Researcher: The target is a NUDIX domain-containing protein from Bacteroidota. What site does our nanobody face?

Target: MERAPQFNVRVYGLLIDSARRVLVSDEFIRGAYFTKFPGGGLEFGEGTRDCLKREFMEETGLDVQIGSHIYTTDFFQISAFNNKDQIISIYYFVHAAEPVNLVTHHVPFAFEPWQVADNNGTAEAFRWIGWDELTVDTVSLPIDKVVVSIVTSGQVTLPWE

Starting nanobody, numbered sequentially along the chain: EVQLLESGGGEVQPGGSLRLSCAASGFTITPYLMSWYRQAPGKQREWVSTIYSNGNTLYAESVKGRFTISRDNAKNTLYLQMSSLRAEDTAVYYCATLSPATDSDDPSGYIFYWGQGTLVTVKP

Predicted structure:
Amino acid sequence: MERAPQFNVRVYGLLIDSARRVLVSDEFIRGAYFTKFPGGGLEFGEGTRDCLKREFMEETGLDVQIGSHIYTTDFFQISAFNNKDQIISIYYFVHAAEPVNLVTHHVPFAFEPWQVADNNGTAEAFRWIGWDELTVDTVSLPIDKVVVSIVTSGQVTLPWE
Amino acid sequence: EVQLLESGGGEVQPGGSLRLSCAASGFTITPYLMSWYRQAPGKQREWVSTIYSNGNTLYAESVKGRFTISRDNAKNTLYLQMSSLRAEDTAVYYCATLSPATDSDDPSGYIFYWGQGTLVTVKP
Repeated sequence: MERAPQFNVRVYGLLIDSARRVLVSDEFIRGAYFTKFPGGGLEFGEGTRDCLKREFMEETGLDVQIGSHIYTTDFFQISAFNNKDQIISIYYFVHAAEPVNLVTHHVPFAFEPWQVADNNGTAEAFRWIGWDELTVDTVSLPIDKVVVSIVTSGQVTLPWE
Repeated sequence: EVQLLESGGGEVQPGGSLRLSCAASGFTITPYLMSWYRQAPGKQREWVSTIYSNGNTLYAESVKGRFTISRDNAKNTLYLQMSSLRAEDTAVYYCATLSPATDSDDPSGYIFYWGQGTLVTVKP
């Protein structure tokens, strides 16, 4: 039997430190490279802020505080493949105690060869991006580019304002 | 079957203009974001522009002010108007859409659909 259409709610965070750097995740997934904000899928039984705290703990080991809401997708895209499911993506500012205890890199996709040898595997590396260097080209997915456009265009109050 | 078919590529002098088209079949583009990407010989495919279902547009810094993305939902067609073309714009141009993934376990959350590409050559 064909399953009913579902909403897939995803929650992401812009972790910004006192030096006005934003954390991005460089990822290798199924043979492809993406730069994204940390986050993931909402699970039944949790709120969106709790989801984002859980995802940051899982991905970074950081116990973060969730700041103000930035954006919830206000357009939809239904899967052309199965014509059933809809994604809602929700973005928040995020804060962590400093110094932030996380291994980060200075070059994009700082992977060793064995980390990307298997196209069925995954790899993840974190980078700080200075606020003045953040552009829509910094992130890979069109939905994340909307968020970068919003936060770099004066549409929202930034955490240091 | 979902298909994206680009056309309108060709050779052009520096400073010239071209209009690319992408005809979609097997789905209606109206609710989807639609994008252009390009790939120069020996380089990774790079994002050029996206038009969202609400009509908003975004551009890569390298093409901002020179390229205009648009769509005609009635004709199920995406366009890229390119002007002030430069040698570095030489590439195969691809039409793409990004469909939300249906599985909650998908780390990317999305699946790309690609066209076959159309070659744009800006002569030296």

Modeller: Mainly the target's Phe75–Phe81 loop and a helical patch around Pro142, Lys145 and Val146. All structures and binding effects here are computed, not measured.

Researcher: What does Leu58Tyr + Gly109Ala do to the nanobody? Leu58 in CDR2 rests against target Lys145 and Val146, while Gly109 in CDR3 grazes Arg10 and Ile87.

Modeller: The modelled interaction gets much weaker, and no reliable pose emerges. The ring may crowd the helix, but either edit could be responsible.

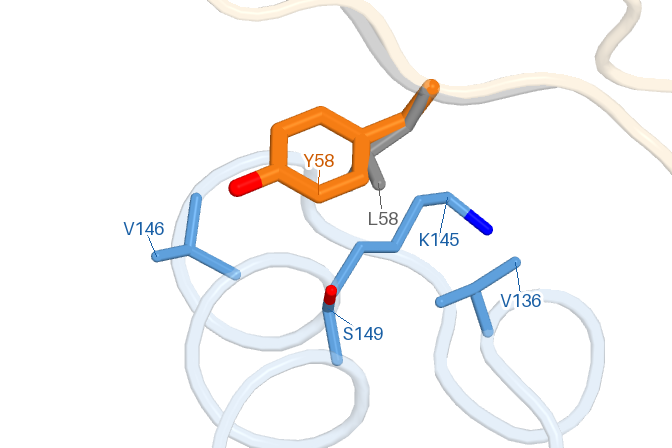
Leu58Tyr overlaid on the earlier pose, old side chain gray and new orange, with target Lys145 and Val146 in blue. These views use one predicted model apiece and draw its polar contacts as dashes; only those that persist from model to model count as bonds in the text.

Researcher: And Leu33Phe + Ser104Asp? Leu33 in CDR1 touches target Pro142 and hydrogen-bonds through its backbone to Gln77; Ser104 has no stable partner.

Modeller: This is predicted to improve binding and becomes the incumbent, the design that further edits build on. Phe33 contacts target Gln77, Pro142 and Ile143, while Asp104 stays free. The larger ring plausibly fills space between loop and helix, though neither edit appears alone.

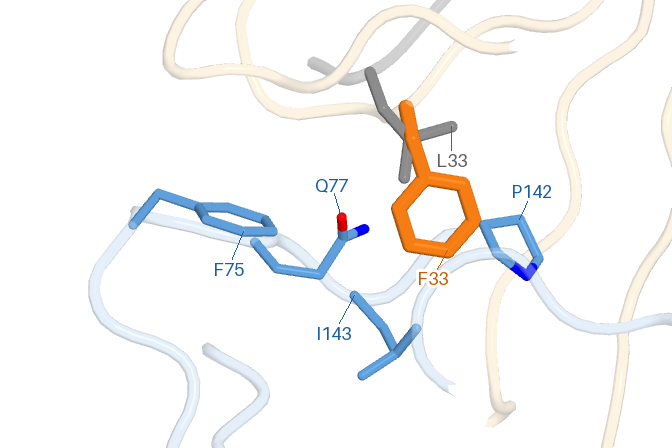
Leu33Phe with target Gln77, Pro142 and Ile143.

Researcher: What about Pro107Thr + Gly109Tyr? Pro107 meets target Arg30, and Gly109 now has no lasting contact.

Modeller: Predicted binding hardly changes, so the incumbent stays. Tyr109 reaches target Ile29 and Arg30 as Thr107 lets go, perhaps an even trade.

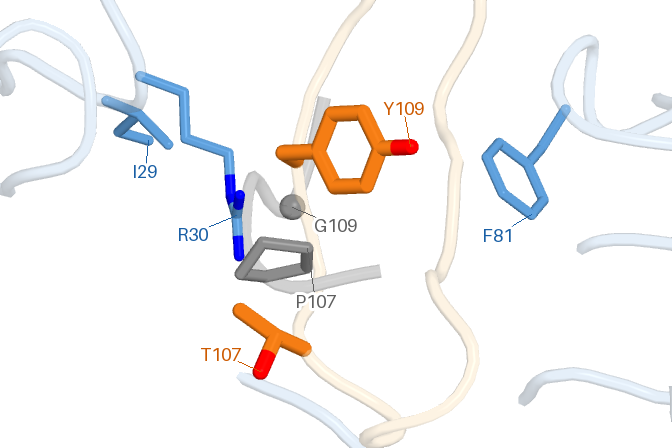
Pro107Thr + Gly109Tyr with target Ile29 and Arg30.

Researcher: Tyr52Leu + Asp103Gly? Tyr52 in CDR2 lies against target Phe75, Pro142 and Val146, hydrogen-bonding to Pro142's backbone. Asp103 skims target Arg3, Phe81 and Asn82.

Modeller: The modelled interaction is about as strong, and neither edit is kept. Leu52 only brushes tyrosine's partners, and Gly103 is free. Binder Phe33 gains target Phe75, which may compensate.

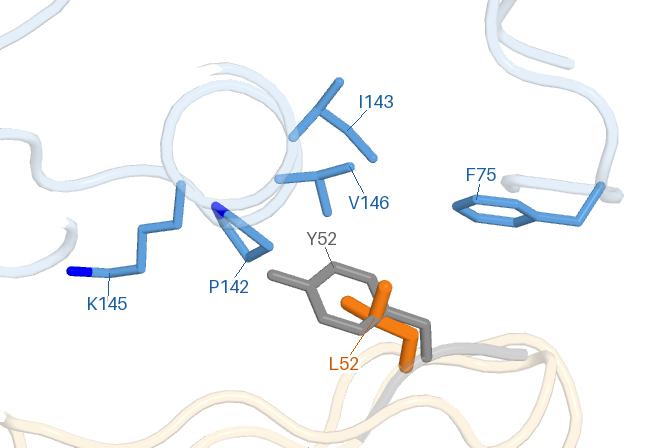
Tyr52Leu with target Phe75, Pro142 and Val146.

Researcher: Asp103Ser + Ser108Arg? Asp103 has those same light contacts, and Ser108 grazes target Ile29 and Arg30.

Modeller: This step is predicted to impair binding. Ser103 now brushes target Arg30, and Arg108 brushes Ser79, Phe81 and Asn82. Such faint contacts don't explain the loss.

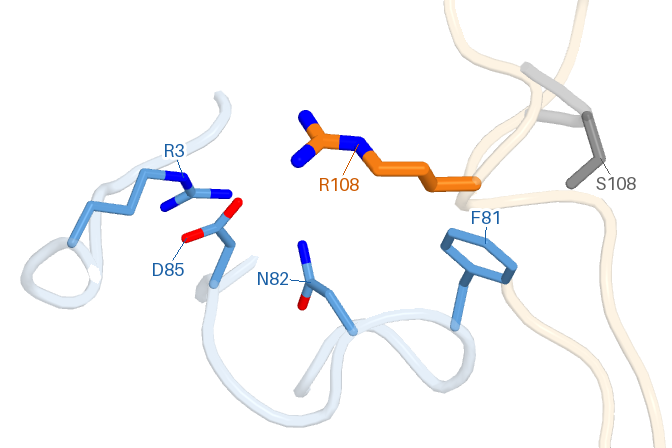
Ser108Arg near target Phe81 and Asn82, with the old binder overlaid on the new pose.

Researcher: Tyr52Thr + Leu98Val? Tyr52 spans loop and helix, while Leu98 in CDR3 touches target Phe34, Leu141 and Pro142.

Modeller: The modelled interaction becomes far weaker. The pose moves, Thr52 scarcely reaches target Val146, and Val98 keeps only Pro142. Both side chains may be too short for this hydrophobic surface.

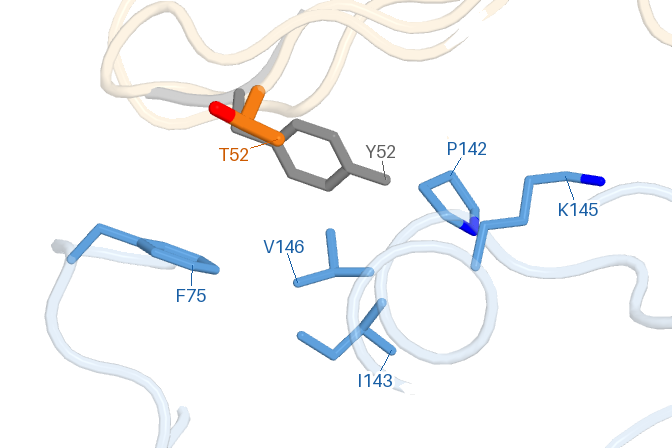
Tyr52Thr with target Phe75, Pro142 and Val146.

Researcher: And Tyr52Arg + Pro107Leu, replacing that tyrosine and the proline against target Arg30?

Modeller: The pair is predicted to impair binding severely. There is no dependable pose to inspect, but a charge would probably sit poorly on that nonpolar patch.

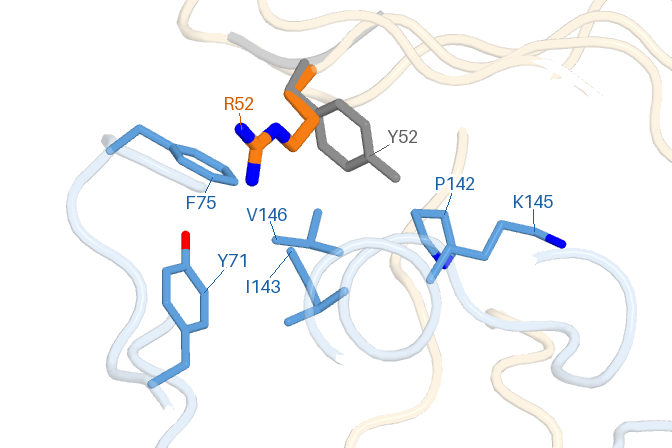
Tyr52Arg overlaid on the earlier pose, with target Phe75, Pro142 and Val146.

Researcher: Asn54Asp + Leu58Phe, both in CDR2? Asn54 contacts target Phe75, and Leu58 contacts Lys145 and Val146.

Modeller: The modelled interaction weakens sharply, leaving the placement uncertain. A ring at 58 may again be too bulky, or a charge beside target Phe75 unwelcome.

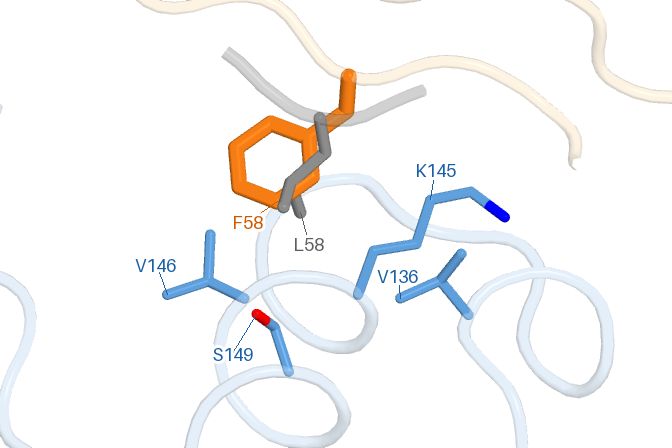
Leu58Phe with target Lys145 and Val146.

Researcher: Ser99Gly + Tyr113His, in CDR3? Ser99 lies against target Ala80 and hydrogen-bonds to the backbone there and at Ile78. Tyr113 also bonds to Ala80's backbone.

Modeller: The modelled interaction gets much stronger, making this the incumbent. Gly99 merely grazes target Ala80, and His113 has no steady partner. In the shifted pose, binder Phe33 gains target Phe75, and framework Glu61 gains target Thr135. Glycine may let CDR3 resettle, but the contacts don't readily explain so large a gain.

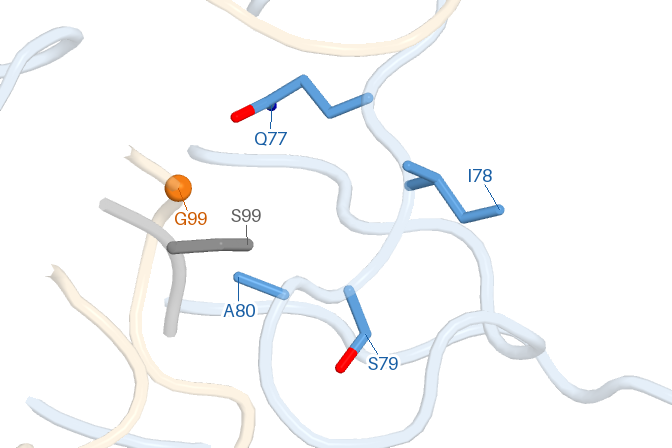
Ser99Gly with target Ile78 and Ala80.

Researcher: Tyr32Phe + Tyr110Arg? Tyr32 in CDR1 touches target Ile78 and hydrogen-bonds to Asn83; Tyr110 in CDR3 covers target Phe34 and Leu141.

Modeller: Together they are predicted to impair binding. The pose changes, Phe32 keeps Ile78 without the hydrogen bond, and Arg110 disengages. Losing either the hydroxyl or the aromatic cover could account for it.

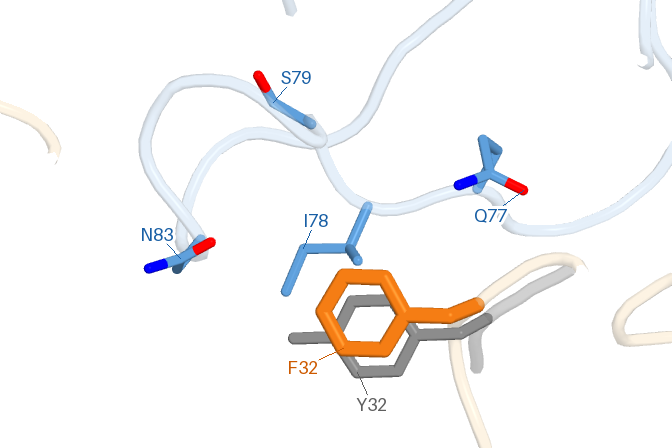
Tyr32Phe with target Ile78 and Asn83.

Researcher: Tyr52Asn + Ala101Pro? Tyr52 currently holds target Pro142 and Val146, while Ala101 has no consistent contact.

Modeller: A far weaker modelled interaction results. The binder shifts, with Asn52 touching only target Phe75 and Pro101 skimming Phe81. Like threonine, asparagine seems too small and polar to hold the helix, though proline may contribute.

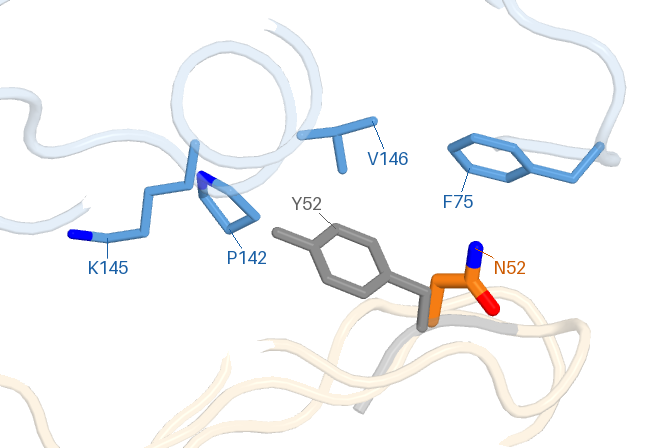
Tyr52Asn with target Phe75, Pro142 and Val146.

Researcher: Pro100Asn + Phe112Tyr, in CDR3? Pro100 sits against target Gln77 and Ile87, and Phe112 against Ala80.

Modeller: The modelled interaction gets weaker. Tyr112 adds a hydrogen bond to target Asn83, but Asn100 keeps only Ile87. The pose moves and binder Asp106 loses its salt bridge to target Arg30, so the losses may outweigh the new bond.

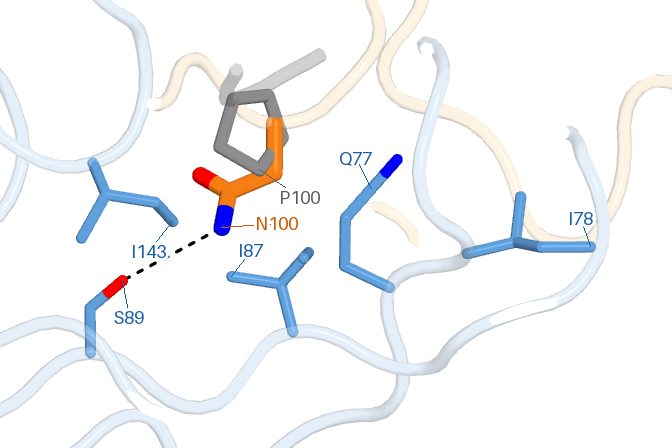
Pro100Asn with target Gln77 and Ile87.

Researcher: Thr30Ser + Thr102Ser? Thr30 in CDR1 has no regular partner. Thr102 touches target Ser79 and Phe81, and its backbone hydrogen-bonds to Arg10.

Modeller: Predicted binding stays about level, and the incumbent stands. Ser30 remains free, while Ser102 only brushes target Arg10, Phe81 and Ile87, suggesting Thr102's contacts matter little.

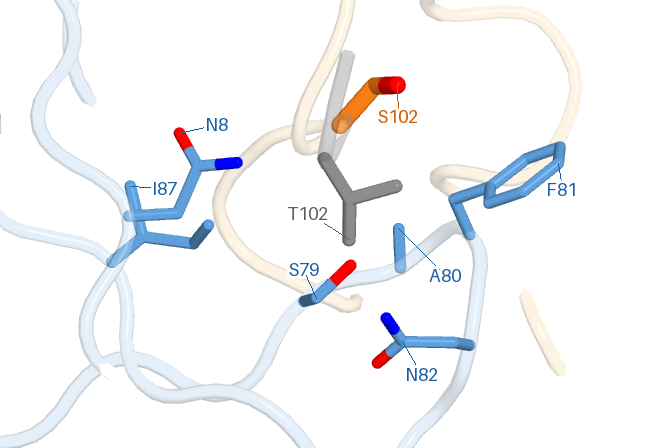
Thr102Ser with target Ser79, Phe81 and Ile87.

Researcher: Leu58His + Phe112Tyr? Leu58 nestles against target Val136, Lys145 and Val146; Phe112 still meets Ala80.

Modeller: This is predicted to impair binding greatly, and it yields no trustworthy pose. Phe112Tyr retained a pose in its other pairing, so suspicion falls on the ring at 58.

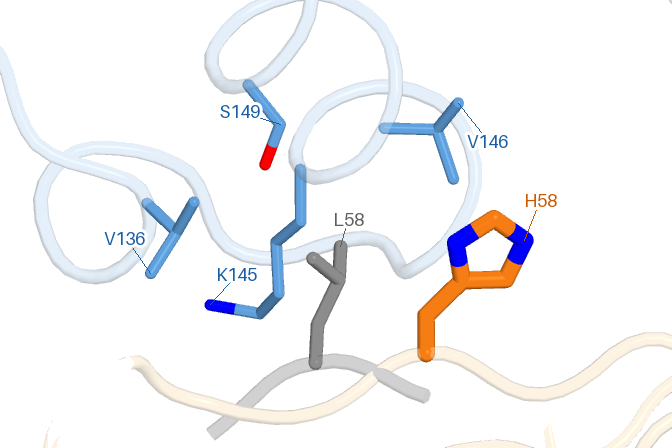
Leu58His with target Val136, Lys145 and Val146.

Researcher: Thr30Ser + Pro100Ala? Thr30 is free, and Pro100 contacts target Gln77 and Ile87.

Modeller: The modelled interaction gets stronger, and both edits are kept. Ala100 preserves those contacts and adds backbone-to-backbone hydrogen bonds with target Ile78 and Ala80. Unlike proline, alanine has a backbone NH to donate. That probably helps, since Ser30 still lacks a partner and featured in a neutral step. Asparagine has an NH too, so a small nonpolar side chain may also matter.

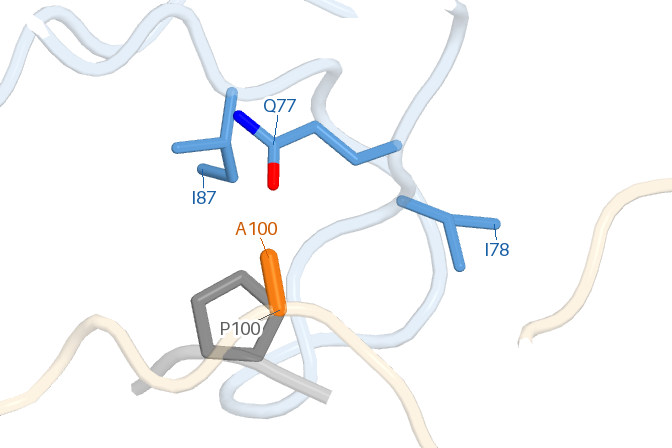
Pro100Ala with target Gln77, Ile78 and Ile87.

Researcher: Which design comes out best overall?

Modeller: The one carrying Thr30Ser + Leu33Phe + Ser99Gly + Pro100Ala + Ser104Asp + Tyr113His. It is predicted to bind far better than the start, with a confidently modelled interface.

Its sequence: EVQLLESGGGEVQPGGSLRLSCAASGFTISPYFMSWYRQAPGKQREWVSTIYSNGNTLYAESVKGRFTISRDNAKNTLYLQMSSLRAEDTAVYYCATLGAATDDDDPSGYIFHWGQGTLVTVKP

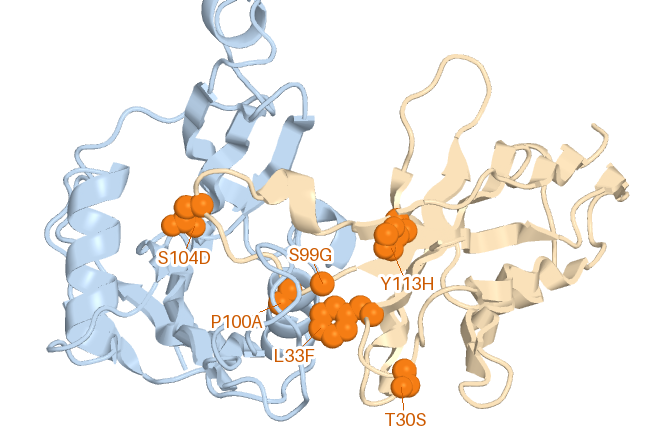
The final complex, target pale blue and binder pale orange, with side chains that differ from the start as orange spheres.

Researcher: What does this target want from a binder?

Modeller: The predictions favor hydrophobic cover across the target's Phe75 and Pro142–Val146 patch: phenylalanine at binder position 33, tyrosine or possibly leucine at 52, and leucine at 58. Along the target loop, they favor binder Tyr32 and the small Gly99 and Ala100, the latter pairing backbones. Binder Tyr110 covers target Phe34 and Leu141, while Asp104 and Asp106 form salt bridges to target Arg10 and Arg30, respectively, in the final model.

They disfavor rings at 58, short polar or charged residues at 52, asparagine at 100 and arginine at 110. Because the edits come in pairs, each single-position preference remains an inference.